# Design review: an antibody Fv against a Mor domain protein

The starting design was an antibody Fv modelled against a Mor transcription activator domain-containing protein from Campylobacterales, sitting across a basic loop and its neighbouring helices.

Target: MAAVTNYDLFEELFNFIKNPDVEITDVIKEHGGSSLYIPSYKTTFRNDEICEEYKRRLGEKRLSKKLAKQYGLSEAQILLITKPLREPSLF

Starting design: VH: EVQLVQSGAEVKKPGESLKISCKGSGYNFIFYWIGWVRQMPGKGLEWMGIIQPGTSDIRYSPSFQGQVTISADKSITTAYLQWSSLKASDTAMYYCARSTDPNDDEVHALWGQGTLVTVSS VL: DIVMTQTPLSSPVTLGQPASISCRSSQSLLDSDGDNDLSWLQQRPGQPPRLLIYEASNRLSGVPDRFSGSGAGTDFTLKISRVEAEDVGVYYCMQTLDDLATFGGGTKVEIK

This is the structural model for those sequences.
């Protein structure tokens, strides 16, 4: 059984409260008594944004260095984040 | 594995056309530049030009502008070097190399095995 | 064009002794990020070129530590601390500051 992440719990909550038949007492019954934090934008979506910029700006000289500066990361981190785009994956 | 595989040796006469190939495999072809390097017998290395297969951007060294055509077919992950009319002075070893862009730690680390082109009457 | 000048043209070396190759550029290779855009390549007899060093001093994975690069700006050096038989070949510096790179003229390392 795969581990349940905080993002998974937040997504479950989000989808539950979107149901117009759900009242606040239902939310407390289903999710109350625990702690949940709203995920960071950077840890949730930053890498996807970096990969989309990498594809869109394809062919720019020194793109990995430019993205490192833009996102406040090391060049090595940018290269790690974008590596799946440049290499085949077995999974 | 990640590799560049070039077409086989060629023996040609002056005035004939020629297209040699460089097939990239084991990586996503459109994310790297491919360059062509000439090495005349007993001489050093010379960059001829580079192509970005994903954008079709092509850049020639001034010495080779108008002398050769560089192209790529991304559907078969292959770059090409082409002459419309060979000269005896085109006798050389030709290498393809995966050129850096983006700047990563494998800058120019991947080279083809070379294609020997001999042009003689 | 950035002109790359290598010395010596030929470097005969006794097995186990050091070798030193100089490369000079017609202009600084220091880029806007503070990196020196200079690579060293090795070409063994009958083989394609092989990258050894990038950004003046960074050794590529799998390259023996007897190879080291140094220098900045316009003056760069490749050193082989103890030359082995498999080190015979021609060594090229290459600038990567411009969109299209240029090579030095090459230095032949051979065993005397």
């Amino acid at each position: 059984m795969a581990a349940v992440t905080n993002y998974d719990l937040f997504e479950e909550l989000f989808n539950f409260i979107k149901n117009p038949d759900v009242e606040i007492t239902d939310v407390i019954k289903e999710h109350g008594g625990s702690s949940l934090y709203i995920p960071s934008y950077k840890t949730t979506f930053r890498n996807d944004e970096i990969c989309e910029e990498y594809k869109r700006r394809l062919g720019e000289k020194r793109l990995s260095k430019k993205l490192a500066k833009q996102y406040g990361l090391s060049e090595a981190q940018i290269l790690l984040i974008t590596k799946p785009l440049r290499e085949p994956s077995l999974f | 594995e990640v590799q560049l595989v070039q077409s086989g040796a060629e023996v040609k006469k002056p005035g004939e056309s020629l297209k040699i190939s460089c097939k990239g495999s084991g990586y996503n072809f459109i994310f790297y530049w491919i360059g062509w390097v000439r090495q005349m017998p007993g001489k050093g290395l010379e960059w001829m030009g580079i192509i970005q297969p994903g954008t079709s951007d092509i850049r020639y060294s001034p010495s080779f502008q108008g002398q050769v055509t560089i192209s790529a077919d991304k559907s078969i992950t292959t770059a090409y070097l082409q002459w419309s009319s060979l000269k005896a002075s085109d006798t050389a070893m030709y290498y393809c190399a995966r050129s850096t862009d983006p700047n990563d730690d494998e800058v120019h680390a991947l080279w083809g095995q070379g294609t020997l082109v001999t042009v003689s009457s | 064009d950035i002109v790359m000048t290598q010395t010596p043209l030929s470097s005969p070396v006794t097995l186990g002794q050091p070798a030193s190759i100089s490369c000079r550029s017609s202009q600084s290779l220091l880029d806007s990020d503070g990196d020196n855009d200079l690579s060293w390549l090795q070409q063994r007899p009958g083989q394609p070129p092989r990258l050894l060093i990038y950004e003046a001093s960074n050794r590529l994975s799998g390259v023996p530590d007897r190879f080291s690069g140094s220098g900045a700006g316009t003056d760069f050096t490749l050193k082989i601390s103890r030359v082995e038989a498999e080190d015979v070949g021609v060594y090229y510096c290459m600038q990567t500051l411009d969109d299209l790179a240029t090579f030095g003229g090459g230095t032949k390392v051979e065993i005397k």

Numbering runs sequentially along each chain, not by an antibody scheme. Heavy-chain Phe31 lay against target Tyr54, Lys55, Leu58, Leu85 and Arg86, while light-chain Asp31, Asp35, Asp37 and Glu55 formed an acidic patch facing target Arg62 and Lys65. All structures and outcomes were computed predictions, not measurements.

## 1. Heavy-chain N28F + T55V

Against the starting design, this candidate likely lost on predicted binding. Heavy-chain Asn28 had hydrogen-bonded to the backbone of target Leu85, which a phenylalanine side chain cannot do. No reliable pose emerged, so that explanation remained an inference.

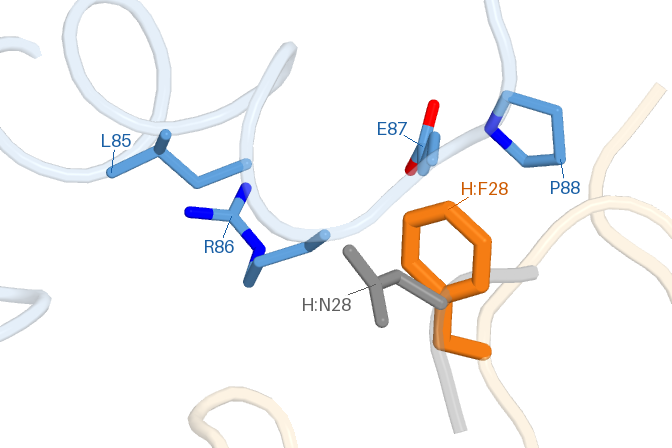
Heavy-chain N28F is shown near target Leu85 and Arg86, with the old side chain gray, the new one orange and target residues blue. In every panel, a dashed line is a polar contact in that particular model; the text goes by what most predictions agree on, which may be fewer bonds.

## 2. Heavy-chain W33H + T55F

Predicted binding was greatly diminished by these swaps. Heavy-chain Trp33 and Thr55 had rested against target Gly59 and Leu58, respectively. Shrinking one while enlarging the other may have spoiled the fit, but the candidate could not be placed confidently.

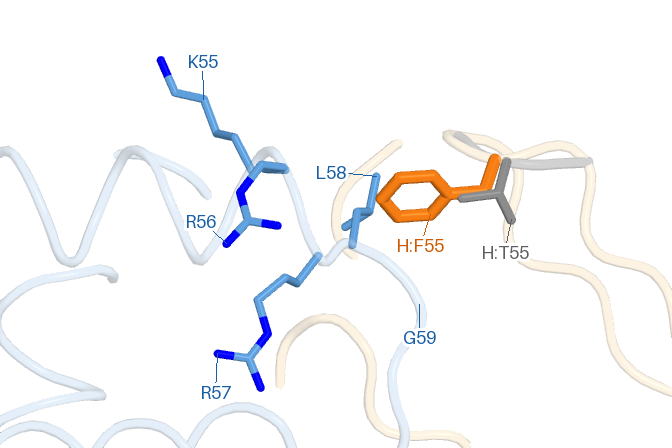
Heavy-chain T55F is overlaid on the earlier pose near target Leu58 and Gly59.

## 3. Heavy-chain N28S + light-chain D99R

With these swaps, affinity was expected to decrease. Serine may have been too short to reach target Leu85, and arginine may have repelled target Lys61. The pose was too uncertain to check either idea.

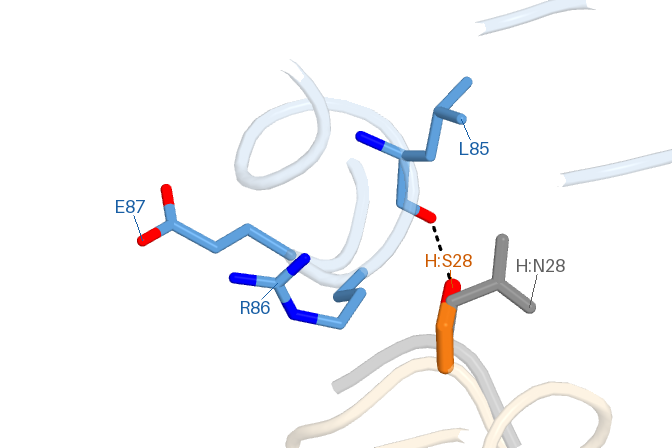
Heavy-chain N28S is shown with target Leu85, Arg86 and Glu87.

## 4. Heavy-chain Q52Y + light-chain D37Y + D99Q

When the binder took on these swaps, its modelled engagement was impaired. Light-chain Asp37 had formed a salt bridge with target Arg62, but three simultaneous changes and an unsettled pose left the cause open.

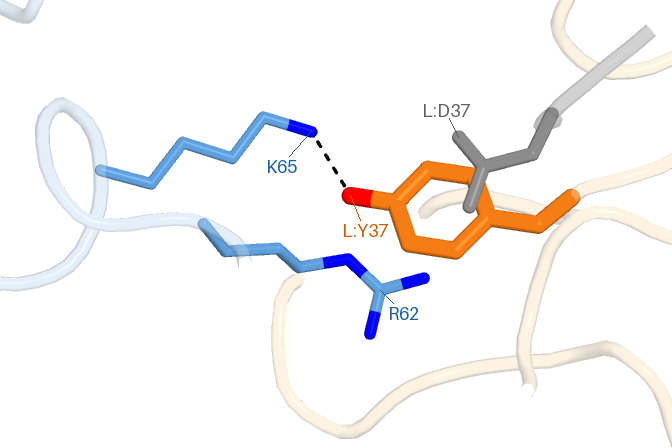
Light-chain D37Y is shown with target Arg62 and Lys65.

## 5. Heavy-chain N103L + light-chain D98Q

According to the model, this pair likely had little effect on binding. Heavy-chain Leu103 rested on target Glu75, whereas the asparagine had grazed target Arg62. Light-chain position 98 made no lasting contact either way. The starting design remained the current lead.

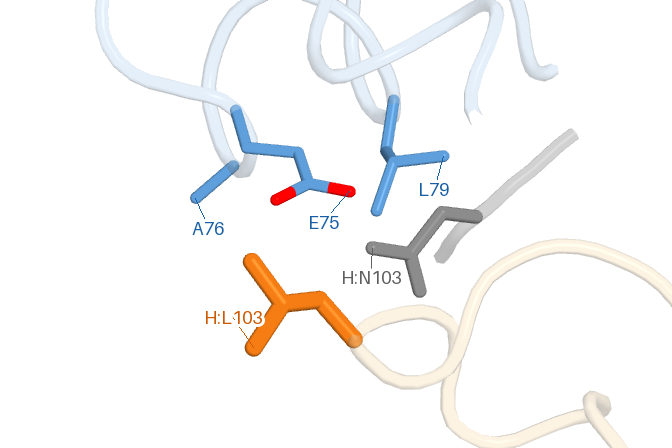
Heavy-chain N103L is shown near target Glu75, Ala76 and Leu79, with the old binder overlaid on the new pose.

## 6. Light-chain D37Y + T96D

Following these swaps, the complex showed improved predicted binding, and both were kept. Light-chain Tyr37 gave up the salt bridge to target Arg62 but lay against that residue and hydrogen-bonded to target Lys65. Light-chain Asp96 added a salt bridge to target Lys61, and heavy-chain Trp33 gained a hydrogen bond to the target's Gly59 backbone. Relocating the negative charge plausibly engaged the basic loop more fully.

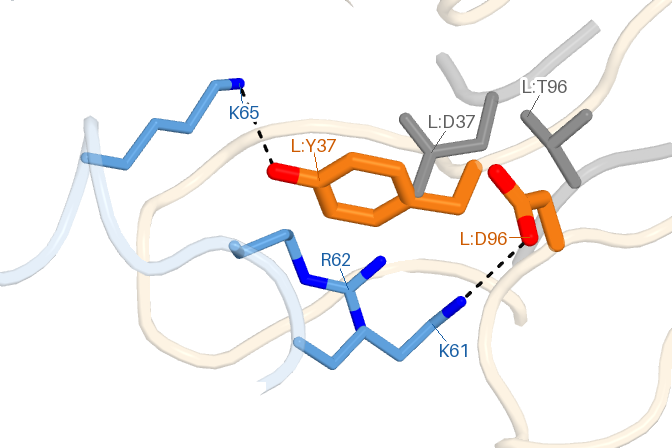
Light-chain D37Y + T96D is shown with target Lys61, Arg62 and Lys65.

## 7. Heavy-chain N28D + T55I

Against the current lead, this candidate lost heavily on predicted binding. Aspartate resembles asparagine but lacks the amide hydrogen to donate to the backbone of target Leu85. Without a dependable pose, the swap beside target Leu58 could not be excluded as the cause.

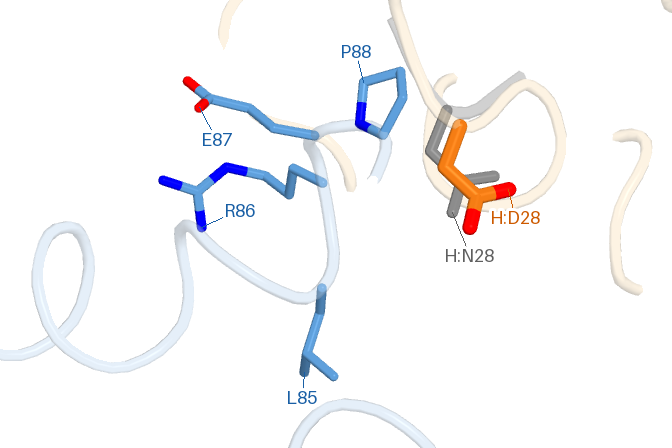
Heavy-chain N28D is shown with target Leu85 through Pro88.

## 8. Heavy-chain Q52D + light-chain D96T

Computed binding was sharply diminished by this pair. The reversion removed the acid paired with target Lys61, while heavy-chain Asp52 introduced charge where glutamine had touched the hydrophobic target Leu58. Either could have hurt, and no trustworthy pose resulted.

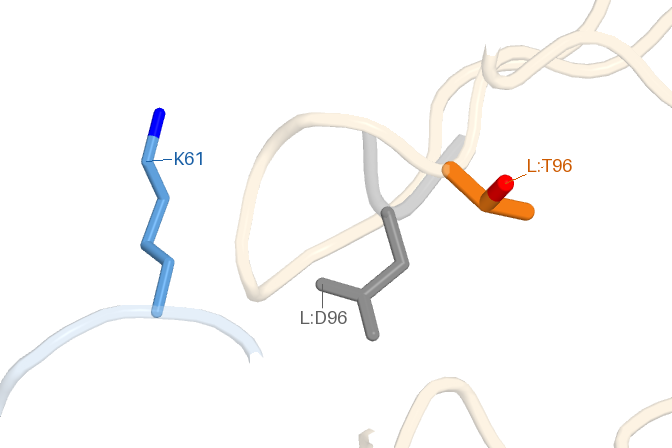
Light-chain D96T is shown with target Lys61.

## 9. Heavy-chain Q52L + E106D

With these swaps, affinity was predicted to fall. Heavy-chain Leu52 still touched target Leu58, and heavy-chain Asp106 kept the salt bridge to target Lys83. Heavy-chain Trp33 lost its hydrogen bond to target Gly59, a possible cost, although light-chain Tyr37 gained one to target Arg62.

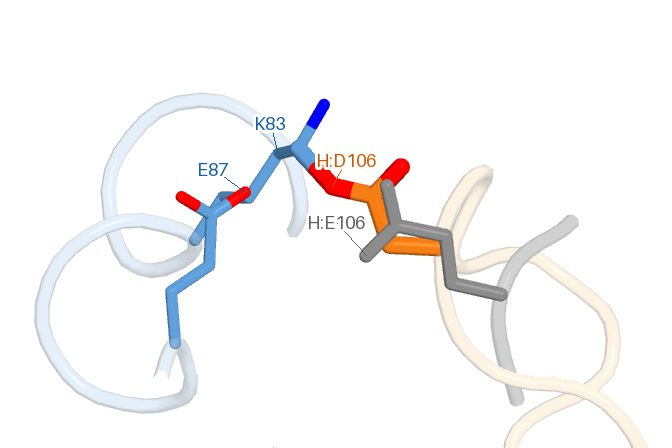
Heavy-chain E106D is shown with target Lys83 and Glu87.

## 10. Heavy-chain Y32F + D104L

Once the binder took on these swaps, its predicted engagement was enhanced, making this the current lead. Heavy-chain Phe32 still lay against target Arg86. Heavy-chain Leu104 made no stable contact, but heavy-chain Asp101 took over the salt bridge to that arginine, and light-chain Tyr37 gained a hydrogen bond to target Arg62. The benefit may have come from loop rearrangement.

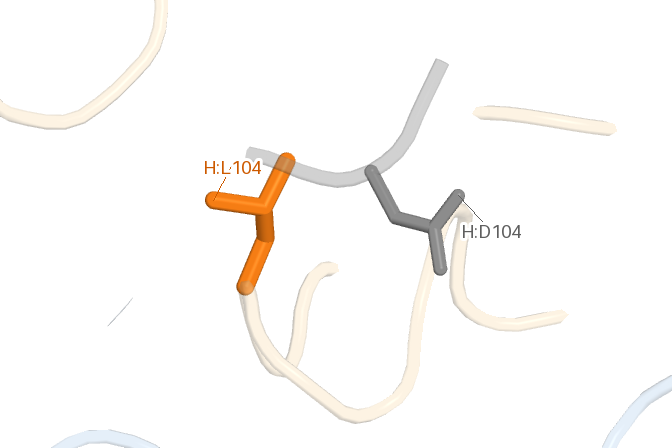
Heavy-chain D104L is shown with the old binder overlaid on the new pose and no target residue close enough to draw.

## 11. Heavy-chain P102S + E106D

By the model's account, this pair likely enhanced binding, and it was carried forward. Neither position had a persistent contact beforehand, and afterwards heavy-chain Ser102 only brushed target Leu79. The contacts did not explain the gain, though removing proline may have freed the loop.

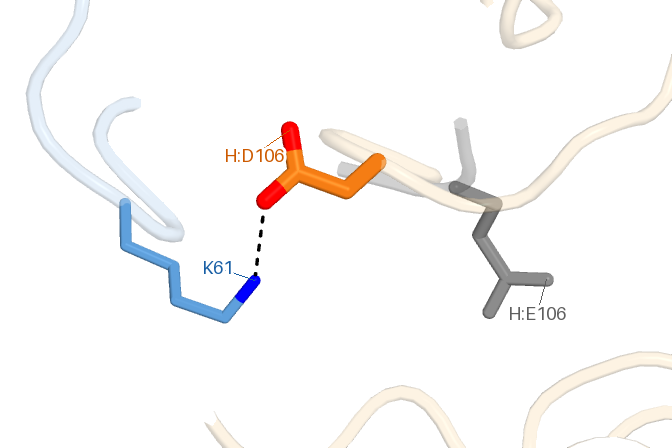
Heavy-chain E106D is shown with target Lys61.

## 12. Heavy-chain T55I + light-chain D99G

After these swaps, the complex showed severely impaired predicted binding. Both positions kept their contacts. Elsewhere, light-chain Tyr37 and Asp96 lost hydrogen bonds to target Lys65 and Arg62, respectively, perhaps outweighing a new salt bridge from heavy-chain Asp105 to target Arg62.

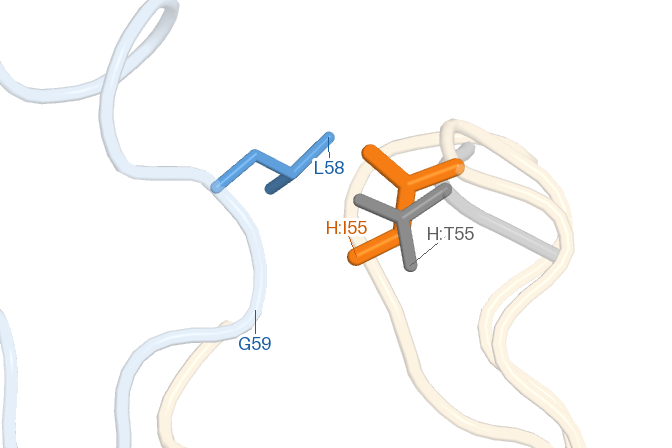
Heavy-chain T55I is shown with target Leu58 and Gly59.

## 13. Heavy-chain I30R + F32L

Against the current lead, this candidate lost by a wide margin on modelled binding. Heavy-chain position 30 still grazed target Leu58 and position 32 still met target Arg86, so the contacts offered no explanation. Losing an aromatic ring or adding positive charge near a basic surface may have mattered.

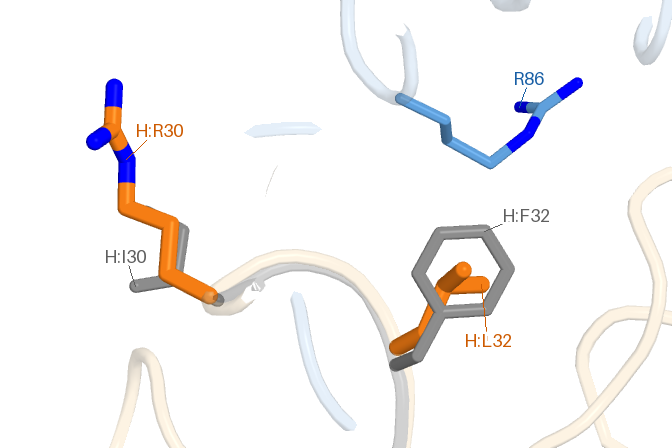
Heavy-chain I30R + F32L is shown with target Arg86.

## 14. Heavy-chain T55I + A109I + light-chain D99G

Predicted binding was enhanced by this trio, which became the current lead. Only heavy-chain A109I separated it from candidate 12, so that swap made the difference in this background. Position 109 had no steady target contact before or after, and the other two positions kept theirs. Heavy-chain Asp101, however, newly touched target Leu63 and hydrogen-bonded to target Ser64, suggesting that the bulkier residue repositioned the loop. The gain came despite that aspartate nearing target Glu75 and light-chain Tyr37 losing its hydrogen bond to target Arg62.

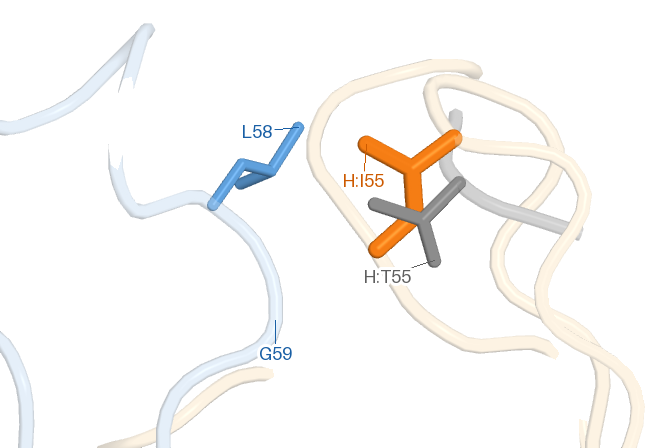
Heavy-chain T55I is shown beside target Leu58 and Gly59.

## 15. Heavy-chain L104F + light-chain L97T

With this pair, affinity was expected to drop. Heavy-chain Leu104 had by now settled against target Glu75, Ala76 and Leu79, but phenylalanine found no stable contact. Light-chain Thr97 lost the backbone hydrogen bond to target Arg62, and heavy-chain Asp101 released target Leu63 and Ser64. New hydrogen bonds elsewhere apparently did not compensate.

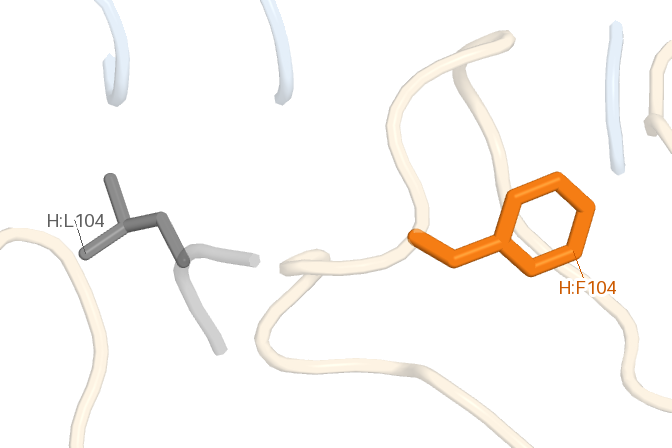
Heavy-chain L104F is shown with the old binder overlaid on the new pose and no target residue within drawing distance.

## The resulting design

Candidate 14 was the best overall, with a confidently modelled interface and far better predicted binding than the start. It carried heavy-chain Y32F + T55I + P102S + D104L + E106D + A109I and light-chain D37Y + T96D + D99G.

Final design: VH: EVQLVQSGAEVKKPGESLKISCKGSGYNFIFFWIGWVRQMPGKGLEWMGIIQPGISDIRYSPSFQGQVTISADKSITTAYLQWSSLKASDTAMYYCARSTDSNLDDVHILWGQGTLVTVSS VL: DIVMTQTPLSSPVTLGQPASISCRSSQSLLDSDGDNYLSWLQQRPGQPPRLLIYEASNRLSGVPDRFSGSGAGTDFTLKISRVEAEDVGVYYCMQDLDGLATFGGGTKVEIK

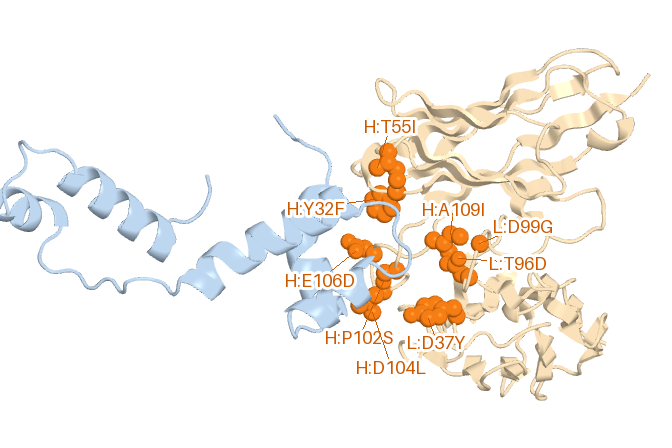
The final complex is shown with the target pale blue, the binder pale orange and side chains changed from the start as orange spheres.

## What the target wants

At target Lys61, Arg62 and Lys65, the predictions favored acids around an aromatic residue: light-chain Asp31, Asp35, Glu55 and Asp96, with Tyr37. Around target Leu85 and Arg86, they favored an amide at heavy-chain position 28 and aromatic rings at 31 and 32. Heavy-chain Trp33, Gln52 and Ile55 covered target Leu58 and Gly59.

In the favored heavy-chain CDR3, Asp101 bonded to target Ser64, Ser102 to target Glu75 and Asp106 to target Lys83. Its aliphatic Leu104 and Val107 covered target Leu79, with Ile109 apparently helping indirectly.

The predictions disfavored heavy-chain T55I + light-chain D99G without heavy-chain A109I. They also disfavored every candidate that replaced heavy-chain Asn28, Trp33 or Gln52, introduced heavy-chain Arg30, Leu32 or Phe104, or gave up light-chain Asp96 or Leu97. Those swaps always came with others, so each remained a caution rather than an isolated cause.